# Recognition of an SCP2 domain by an antibody Fv

The target, an SCP2 domain-containing protein from Bacillaceae: MLELLRVLVEEVNTRGHLASLLTNQLTVLLRSEEEEVILKIENGQLILNQNQEERVDVVISGKNPDLNKLVLGEIKLRTASKNNEIDLKSTMRASLLLESLFILAIPKQNQFIAG

The starting Fv: VH: QVQLQESGAELVRPGASVKLSCKASGYTFTRAYSNWVKQRPGQGLEWIGNIDLENGVTNYNQKFKDKATLTVDKSSNTAYIQLSSPTSEDSAVYYCTRTTLTLHYWGQGTTLTVSA VL: DIQLTQSPALMSASPGEKVTMTCSASSSIDNVYWYQQKPRSSPKPWIYLTERLESGVPARFSGSGSGTSYSLTISSMEAEDAATYYCQQQKDGLWTFGGGTKLELK

This is the structural model for those sequences.
């Protein structure tokens, strides 16, 4: 999960192709039993944040294989939630934003990443 | 599988400094702390302090700042607590943790007994 | 320093009863974390971020609250739920525990 999110952040911040999605602040917790990553939208940028912030706008939890598919854009956020592949706590607006972000951030031909 | 290996039970005389260890494996946190917790027999949980495992920066409960010293060895992924000048008040179970914002892994606890 | 007060300190419930225990903070905090502890065992993470159940925690458990007032609820008491429950906060990376609520089977 972490390495895929590092690639996602680099692609989005460097290319700027999703700048219209990054206009509002959002703090997202992605959590499995063994891994936790905080992804933030702040000042028009994505940040993998290690701060001990307790205010979290969105919680996405599940098993690492399912979270990896989500970050790669192989499954859609809300569909995965309906199918109980992941657990999602979010507003409608934030869930739509994140679904678009995960689908569009990494070009499909570049999804194979050596860890 | 996150695993915490704590030092074994300790029996010490008053004044004999003691150092407890907590080695961890099996987690892939981006950043983690070791939080330390004291529990006396039949009593509640007391936070002693924490240490940032990457840079060694510490925070202490004011009650314990002159009693406990937290350190870390990054190469062995081992956190330590040293208790200075132990008294019978220091007899307790000491828990180490590995923590992120929401993932809180606890050791089984190390029993320290300070006897006359 | 932020203090957490748990109420009641001791309570009993029969199988099937609804159980509610509280955790009050001396000043506003963002979230509470709950632990279950049984004798001779380490505390087990039970509820994180006020309301989210850890893996393996039965669905009869729930958490709620905001600001200075938080609670843990068991919708229908079972014998295995007898334990001591601690609330914890970690605002600014500084931890505080409540005094615990010991829940006994009646």
């Amino acid at each position: 999960m972490l390495e895929l999110l590092r690639v996602l952040v680099e692609e989005v911040n460097t290319r700027g192709h999703l700048a219209s999605l990054l206009t509002n602040q959002l703090t997202v917790l992605l959590r499995s039993e063994e891994e936790e990553v905080i992804l933030k939208i702040e000042n028009g940028q994505l940040i993998l944040n290690q701060n001990q912030e307790e205010r979290v706008d969105v919680v996405i939890s599940g098993k690492n294989p399912d979270l990896n598919k989500l970050v790669l854009g192989e499954i859609k956020l809300r569909t995965a939630s309906k199918n109980n592949e992941i657990d999602l706590k979010s507003t409608m607006r934030a869930s739509l934003l994140l679904e678009s972000l995960f689908i569009l951030a990494i070009p499909k031909q570049n999804q194979f990443i050596a860890g | 599988q996150v695993q915490l290996q704590e030092s074994g039970a300790e029996l010490v005389r008053p004044g004999a400094s003691v150092k407890l260890s907590c080695k961890a494996s099996g987690y892939t946190f981006t950043r983690a702390y070791s939080n330390w917790v004291k529990q006396r027999p039949g009593q509640g949980l007391e936070w002693i302090g924490n240490i940032d495992l990457e840079n060694g920066v510490t925070n202490y409960n004011q009650k314990f700042k002159d009693k406990a010293t937290l350190t870390v060895d990054k190469s062995s992924n081992t956190a330590y607590i040293q208790l200075s000048s132990p008294t019978s008040e220091d007899s307790a179970v000491y828990y180490c943790t590995r923590t992120t914002l929401t993932l809180h892994y606890w050791g089984q606890g190390t029993t320290l007994t300070v006897s006359a | 320093d932020i203090q957490l007060t748990q109420s009641p300190a001791l309570m009993s419930a029969s199988p099937g009863e609804k159980v509610t225990m509280t955790c009050s903070a001396s000043s506003s905090i963002d979230n509470v974390y709950w632990y279950q502890q049984k004798p001779r065992s380490s505390p087990k993470p039970w509820i994180y971020l006020t309301e989210r159940l850890e893996s393996g925690v039965p669905a009869r458990f729930s958490g709620s609250g905001s600001g200075t007032s938080y609670s843990l609820t068991i919708s229908s008491m079972e014998a295995e739920d007898a334990a001591t429950y601690y609330c914890q906060q970690q605002k600014d990376g500084l931890w505080t525990f409540g005094g615990g609520t010991k829940l006994e089977l009646k």

The site combined strands bearing Arg31, Glu36, Ile38, Val59 and Lys89 with two acidic loops, Ser32 to Glu35 and Glu53 to Asp57. At the outset, the antibody's CDR-H3 lay against target Arg31 and Glu36, CDR-L1 faced Glu54, and CDR-L2 reached Val59 and Lys89.

Binder residues are marked HC (heavy chain) or LC (light chain), and unmarked residues belong to the target. Numbering runs sequentially along each chain and follows no antibody scheme. All structures and binding effects here were inferred by computation, and none was observed experimentally. Each variant was built on the incumbent, the best design up to that point, and compared with it.

## 1. LC D30Y + E51R + Q90Y

LC Asp30 lay against the like-charged Glu54, LC Glu51 formed a salt bridge with Lys89, and LC Gln90 grazed Glu54. Considered together, the three replacements greatly worsened predicted binding.

No reliable pose emerged. Placing arginine opposite Lys89 may have turned attraction into repulsion, but its effect could not be separated from that of the bulky tyrosines. The starting design was retained.

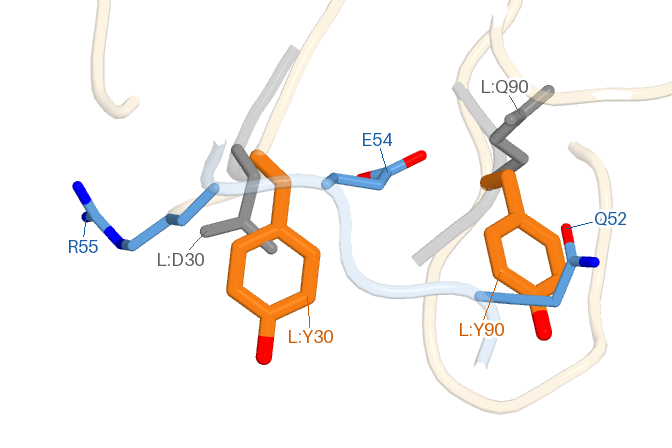
LC D30Y and Q90Y overlaid on the earlier pose near target Gln52, Glu54 and Arg55, with old side chains gray, new ones orange and target residues blue. Each close-up shows one of several predicted models, with close polar atoms joined by dashes; a bond that most other predictions lack is treated as absent in the text.

## 2. HC R31Y

HC Arg31, in CDR-H1, rested against Gln50. In silico, its replacement by tyrosine raised affinity for the target, and the variant became the incumbent.

The tyrosine also rested against Gln50, while neighbouring HC Thr30 loosened its contact with Leu2. An aromatic ring can lie flat on a glutamine amide, but the contacts alone did not explain the gain.

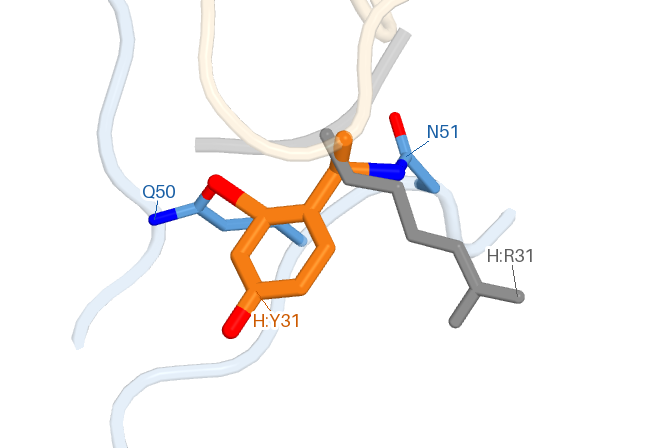
HC R31Y beside target Gln50 and Asn51.

## 3. HC L103Y

HC Leu103, in CDR-H3, lay against Arg31 and Glu35. Under this replacement, the modelled interface became far weaker, and the leucine was kept.

The tyrosine hydrogen-bonded to Arg31 and touched Ser32 and Glu36, but the pose shifted. Although the backbone of LC Gly65 gained a bond to Arg55, HC Thr102 lost its hydrogen bonds to Arg31 and HC Thr100 its packing against Glu36. In this setting, the larger ring apparently disturbed its neighbours' hold on the target.

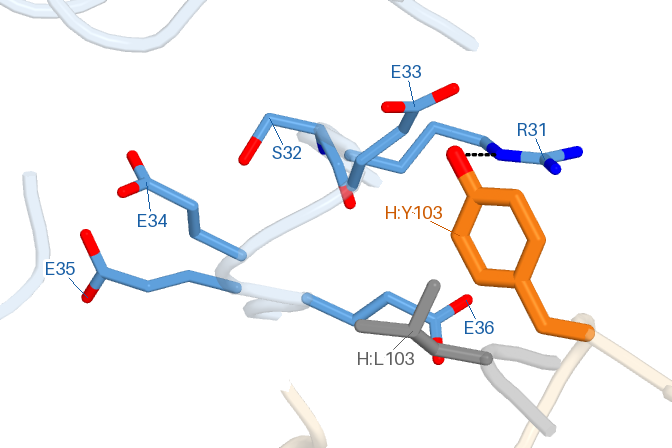
HC L103Y with target residues Arg31 through Glu36.

## 4. HC T30N

HC Thr30, in CDR-H1, only brushed Leu2, Arg6 and Gln50. With asparagine in its place, recognition of the target was predicted to continue essentially unaltered.

The asparagine found no lasting partner, and HC Phe29 lost contact with Glu34. Exchanging small polar residues at so peripheral a position probably put little at stake. The incumbent stood.

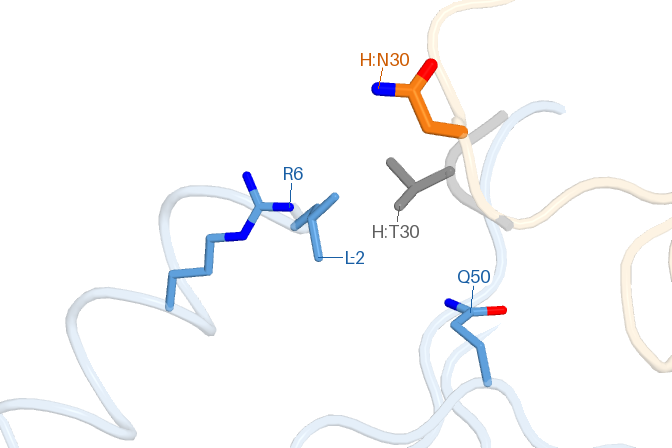
HC T30N near target Leu2, Arg6 and Gln50.

## 5. HC L101E

HC Leu101, in CDR-H3, nestled against Ile38, Gln52 and Glu53 while its backbone hydrogen-bonded to Glu36. For the glutamate variant, computed binding was far lower, so leucine stayed.

The complex could not be placed with confidence. A carboxylate was probably doubly unsuitable, being costly to strip of water beside Ile38 and repelled by the nearby target glutamates.

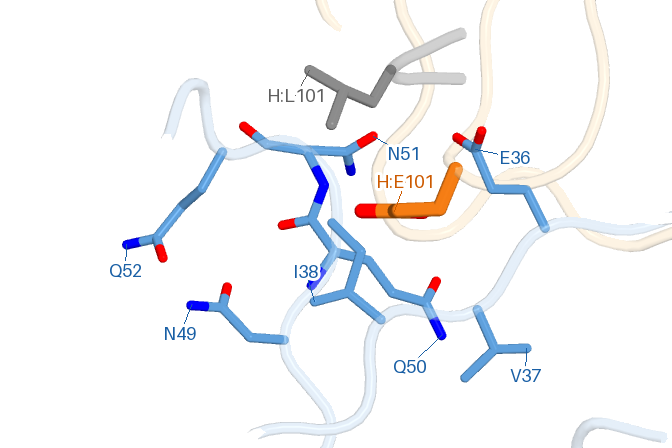
HC L101E overlaid on the earlier pose, among target Glu36 to Ile38 and Asn49 to Gln52.

## 6. LC R52F

LC Arg52, in CDR-L2, touched Val59 and formed a salt bridge with Asp87. Phenylalanine here improved predicted binding and was carried forward.

The ring settled against Val56, Val59 and Lys89, and the pose shifted. LC Asn31 and LC Tyr33 gained hydrogen bonds to Glu53, which LC Asp30 now also touched. The Asp87 bridge disappeared, as did the link from LC Glu51 to Lys89 and that from LC Ser55 to Glu33. Covering the nonpolar valines and engaging Glu53 seemingly outweighed these polar losses.

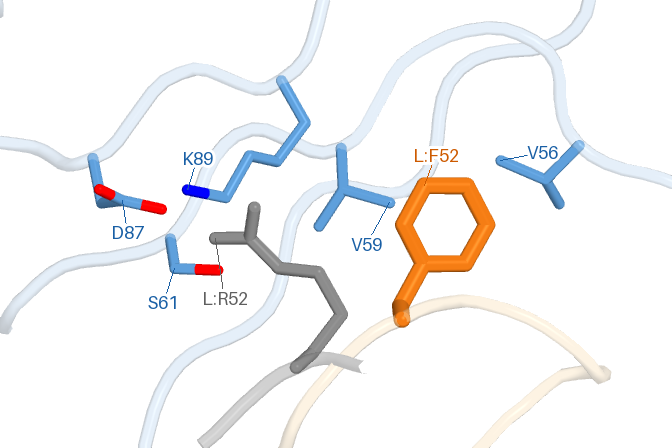
LC R52F with target Val56, Val59, Ser61, Asp87 and Lys89.

## 7. HC L103Y

This replacement recurred, now alongside LC Phe52, with HC Leu103 still lying against Arg31 and Glu35. In silico, affinity was about the same, and the incumbent remained.

The tyrosine again bonded to Arg31 and touched Ser32. LC Tyr48 gained a bond to Arg31 and contact with Val59, and HC Phe29 reached Glu33. Against that, HC Thr102 lost its backbone bond to Arg31 and its packing against Glu36, and HC Tyr105 released the Glu33 backbone. Gains and losses appeared to cancel. The contrast with variant 3 suggested that the ring's cost depended on the surrounding pose.

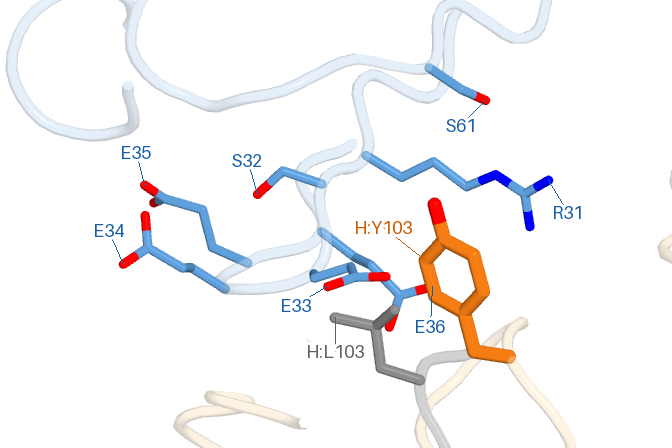
HC L103Y with target Arg31 through Glu36 and Ser61.

## 8. HC Y31K + T102S + L103Y

HC Tyr31 touched Gln50, HC Thr102 bonded to Arg31 and Glu36 through both side chain and backbone, and HC Leu103 met Arg31 and Glu35. Under the combined replacements, the modelled interface became stronger, and all three entered the incumbent.

HC Lys31 had no steady partner. HC Ser102 preserved the threonine's hydrogen bonds except the backbone bond to Arg31. HC Tyr103 lay against Arg31, Ser32 and Glu36 and bonded to the Ser32 backbone. Among other adjustments, LC Tyr48 gained a bond to Arg31, and HC Leu101 traded Gln52 for Ile38. Removing threonine's methyl group may have helped the loop accommodate the ring, but no replacement could be credited alone.

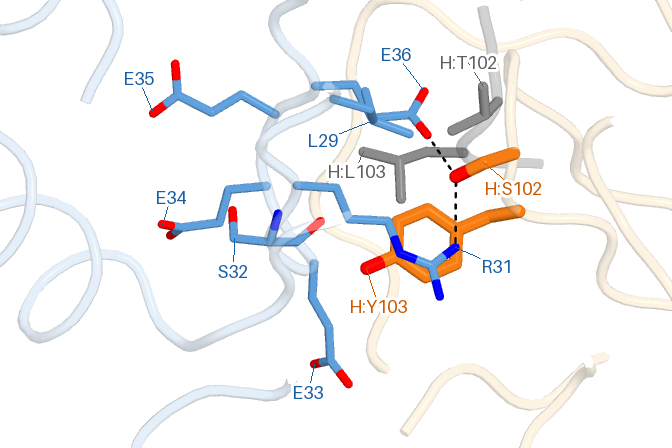
HC T102S and L103Y with target Leu29 and Arg31 through Glu36.

## 9. LC Y48V

LC Tyr48, a framework residue, leaned on Arg31 and hydrogen-bonded to it. With valine substituted, recognition was predicted to deteriorate, and tyrosine was retained.

Valine made no stable contact with the target. It was presumably too short to reach the arginine, and it had no hydroxyl to offer.

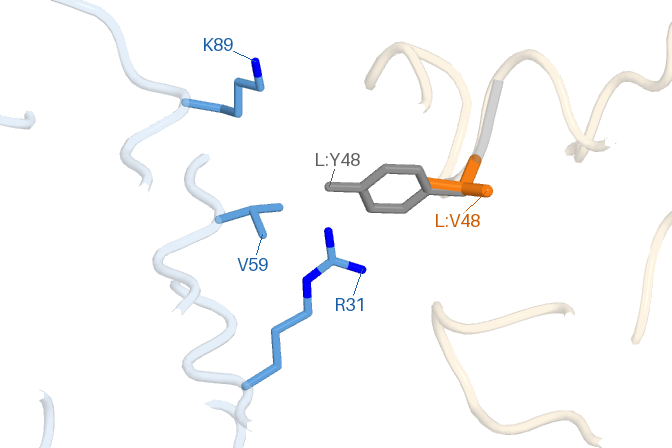
LC Y48V near target Arg31, Val59 and Lys89.

## 10. HC S102K + LC N31K + LC F52L

HC Ser102 bonded to Arg31 and Glu36, LC Asn31 bonded to Glu53 and the Glu54 backbone, and LC Phe52 covered Val56, Val59 and Lys89. For this variant, computed binding was far lower, and the incumbent stood.

No dependable pose was found. Lysine at HC 102 may have crowded and repelled Arg31, though losing the asparagine's bonds or the aromatic surface could also have contributed.

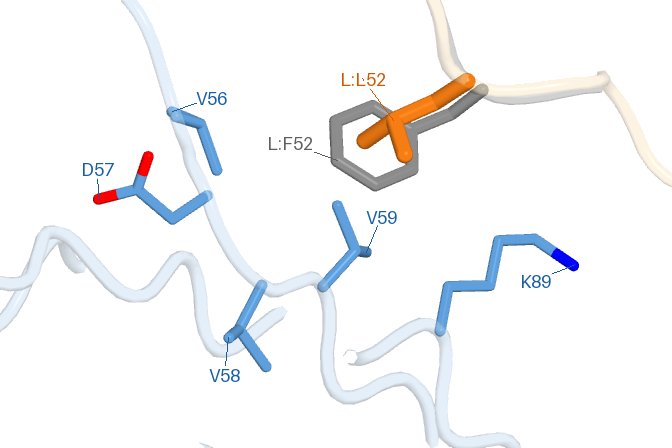
LC F52L overlaid on the earlier pose, beside target Val56 through Val59 and Lys89.

## 11. HC Y103H

HC Tyr103 contacted Arg31, Ser32 and Glu36 and bonded to the Ser32 backbone. Histidine in its place sharply worsened predicted binding and was not kept.

The smaller ring retained the Ser32 bond and added hydrogen bonds to Arg31 and Glu36, yet packed only against Arg31. LC Gln90 also lost its packing against Glu53. Close fit may have mattered more than extra hydrogen bonds, although the contacts did not fully explain so large a loss.

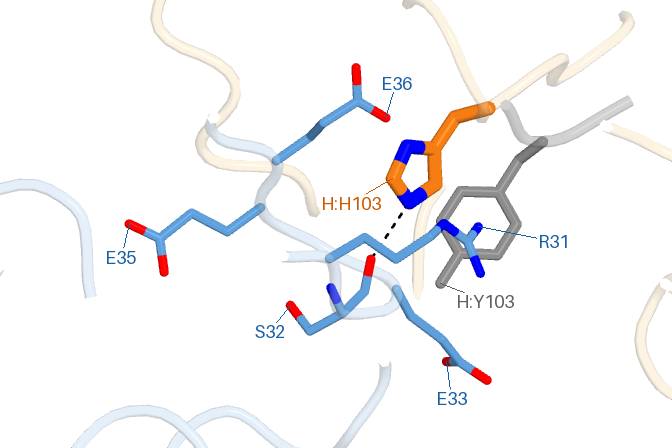
HC Y103H with target Arg31, Ser32, Glu33, Glu35 and Glu36.

## 12. HC T100R

HC Thr100, in CDR-H3, hydrogen-bonded to Glu36. Under replacement by arginine, the modelled interface became weaker, so threonine stayed.

The arginine formed a salt bridge with Glu36, touched Glu35 and bonded to the backbones of Ser32 and Glu34. However, HC Tyr103 lost its own bond to Ser32, and HC Phe29 lost Glu34. The long side chain seemed to compete for a loop that its neighbours already held.

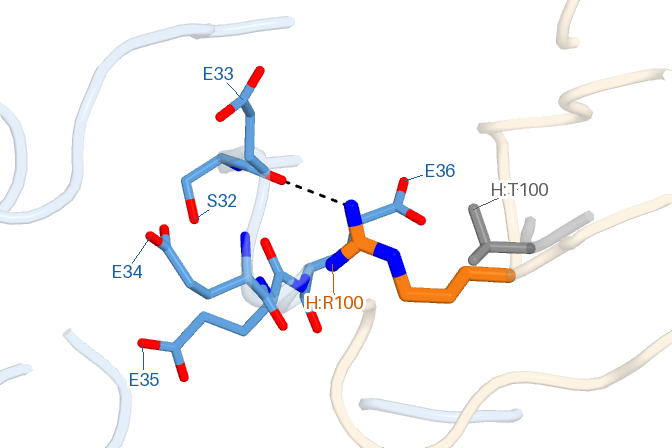
HC T100R with target residues Ser32 through Glu36.

## 13. HC S102R

HC Ser102 linked Arg31 and Glu36 through hydrogen bonds. With arginine there, recognition was predicted to deteriorate severely, and the incumbent was unchanged.

The variant had no convincing pose. As with lysine in variant 10, a long cation probably fitted poorly beside Arg31, and here the damage could be traced to this position alone.

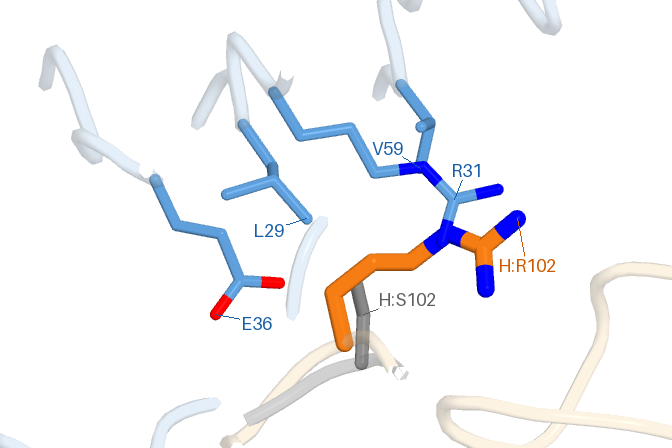
HC S102R overlaid on the earlier pose, near target Leu29, Arg31, Glu36 and Val59.

## 14. LC Y48L

LC Tyr48 supplied both packing and a hydrogen bond to Arg31. For the leucine variant, computed binding was lower, and tyrosine again remained.

Leucine scarcely reached Arg31, and adjacent LC Leu49 lost contact with Val56. Together with the valine result, this suggested that an aliphatic side chain could not replace the reach and polar tip of tyrosine.

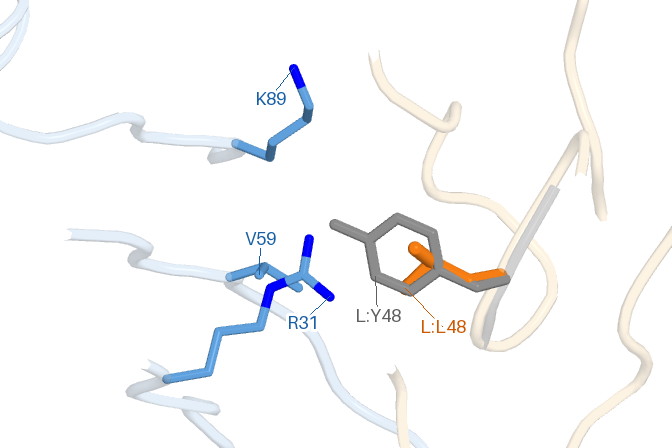
LC Y48L near target Arg31, Val59 and Lys89.

## 15. LC Q90K

LC Gln90, in CDR-L3, lay against Glu53 and hydrogen-bonded to it. Lysine here left predicted binding about the same and was not adopted.

The lysine touched Glu53 without forming a salt bridge. LC Asn31 lost its bond to that glutamate, which now lay close to the like-charged LC Asp30. Any benefit from the added positive charge was perhaps offset by these changes.

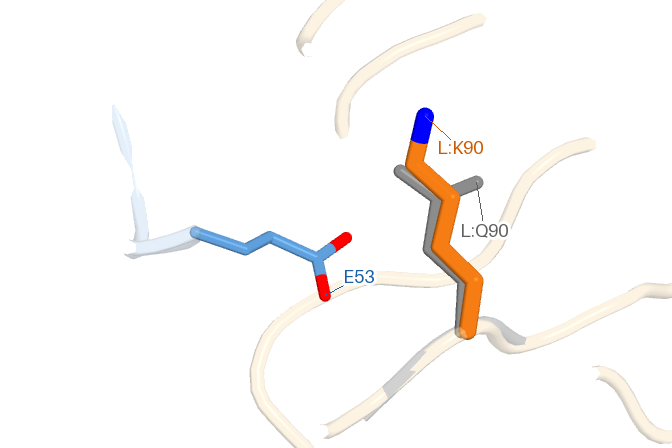
LC Q90K beside target Glu53.

## The resulting design and what the target favored

Variant 8 was the best overall, with predicted binding far better than that of the starting Fv and a confidently modelled interface. Relative to the start, it carried HC R31K + T102S + L103Y and LC R52F.

Its sequence: VH: QVQLQESGAELVRPGASVKLSCKASGYTFTKAYSNWVKQRPGQGLEWIGNIDLENGVTNYNQKFKDKATLTVDKSSNTAYIQLSSPTSEDSAVYYCTRTTLSYHYWGQGTTLTVSA VL: DIQLTQSPALMSASPGEKVTMTCSASSSIDNVYWYQQKPRSSPKPWIYLTEFLESGVPARFSGSGSGTSYSLTISSMEAEDAATYYCQQQKDGLWTFGGGTKLELK

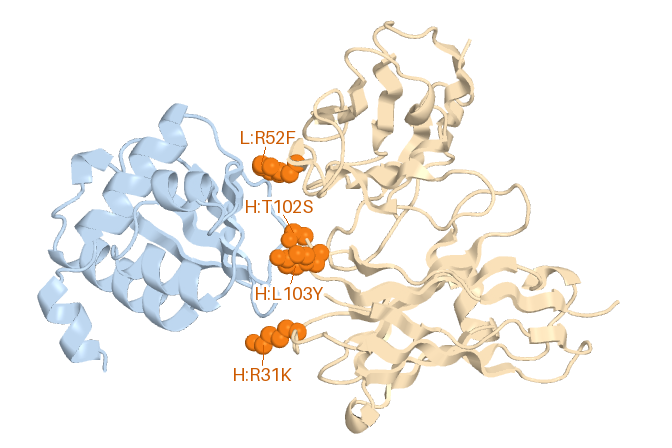
The final complex, with the target pale blue, the binder pale orange and the side chains that differ from the start as orange spheres.

The predictions favored an interface centred on target Arg31 and Glu36. These were held by small hydroxyl-bearing residues at HC 100 and HC 102, with nonpolar HC Leu101 against Ile38 and framework LC Tyr48 supporting Arg31. At HC 103, tyrosine was much preferred to histidine, but it displaced leucine only as part of a combination that included HC Ser102. On the light-chain side, the models favored an aromatic ring at LC 52 over Val56 and Val59, with neutral hydrogen-bond donors at LC 31, 33 and 90 meeting Glu53. HC 30 and LC 90 each tolerated the single replacement tried.

The predictions disfavored a carboxylate at HC 101, long cations at HC 100 or HC 102, and aliphatic residues at LC 48. Acidic as the site was, no single replacement that added positive charge improved computed binding. The models instead favored side chains that fitted closely and preserved the hydrogen-bond network around Arg31 and Glu36.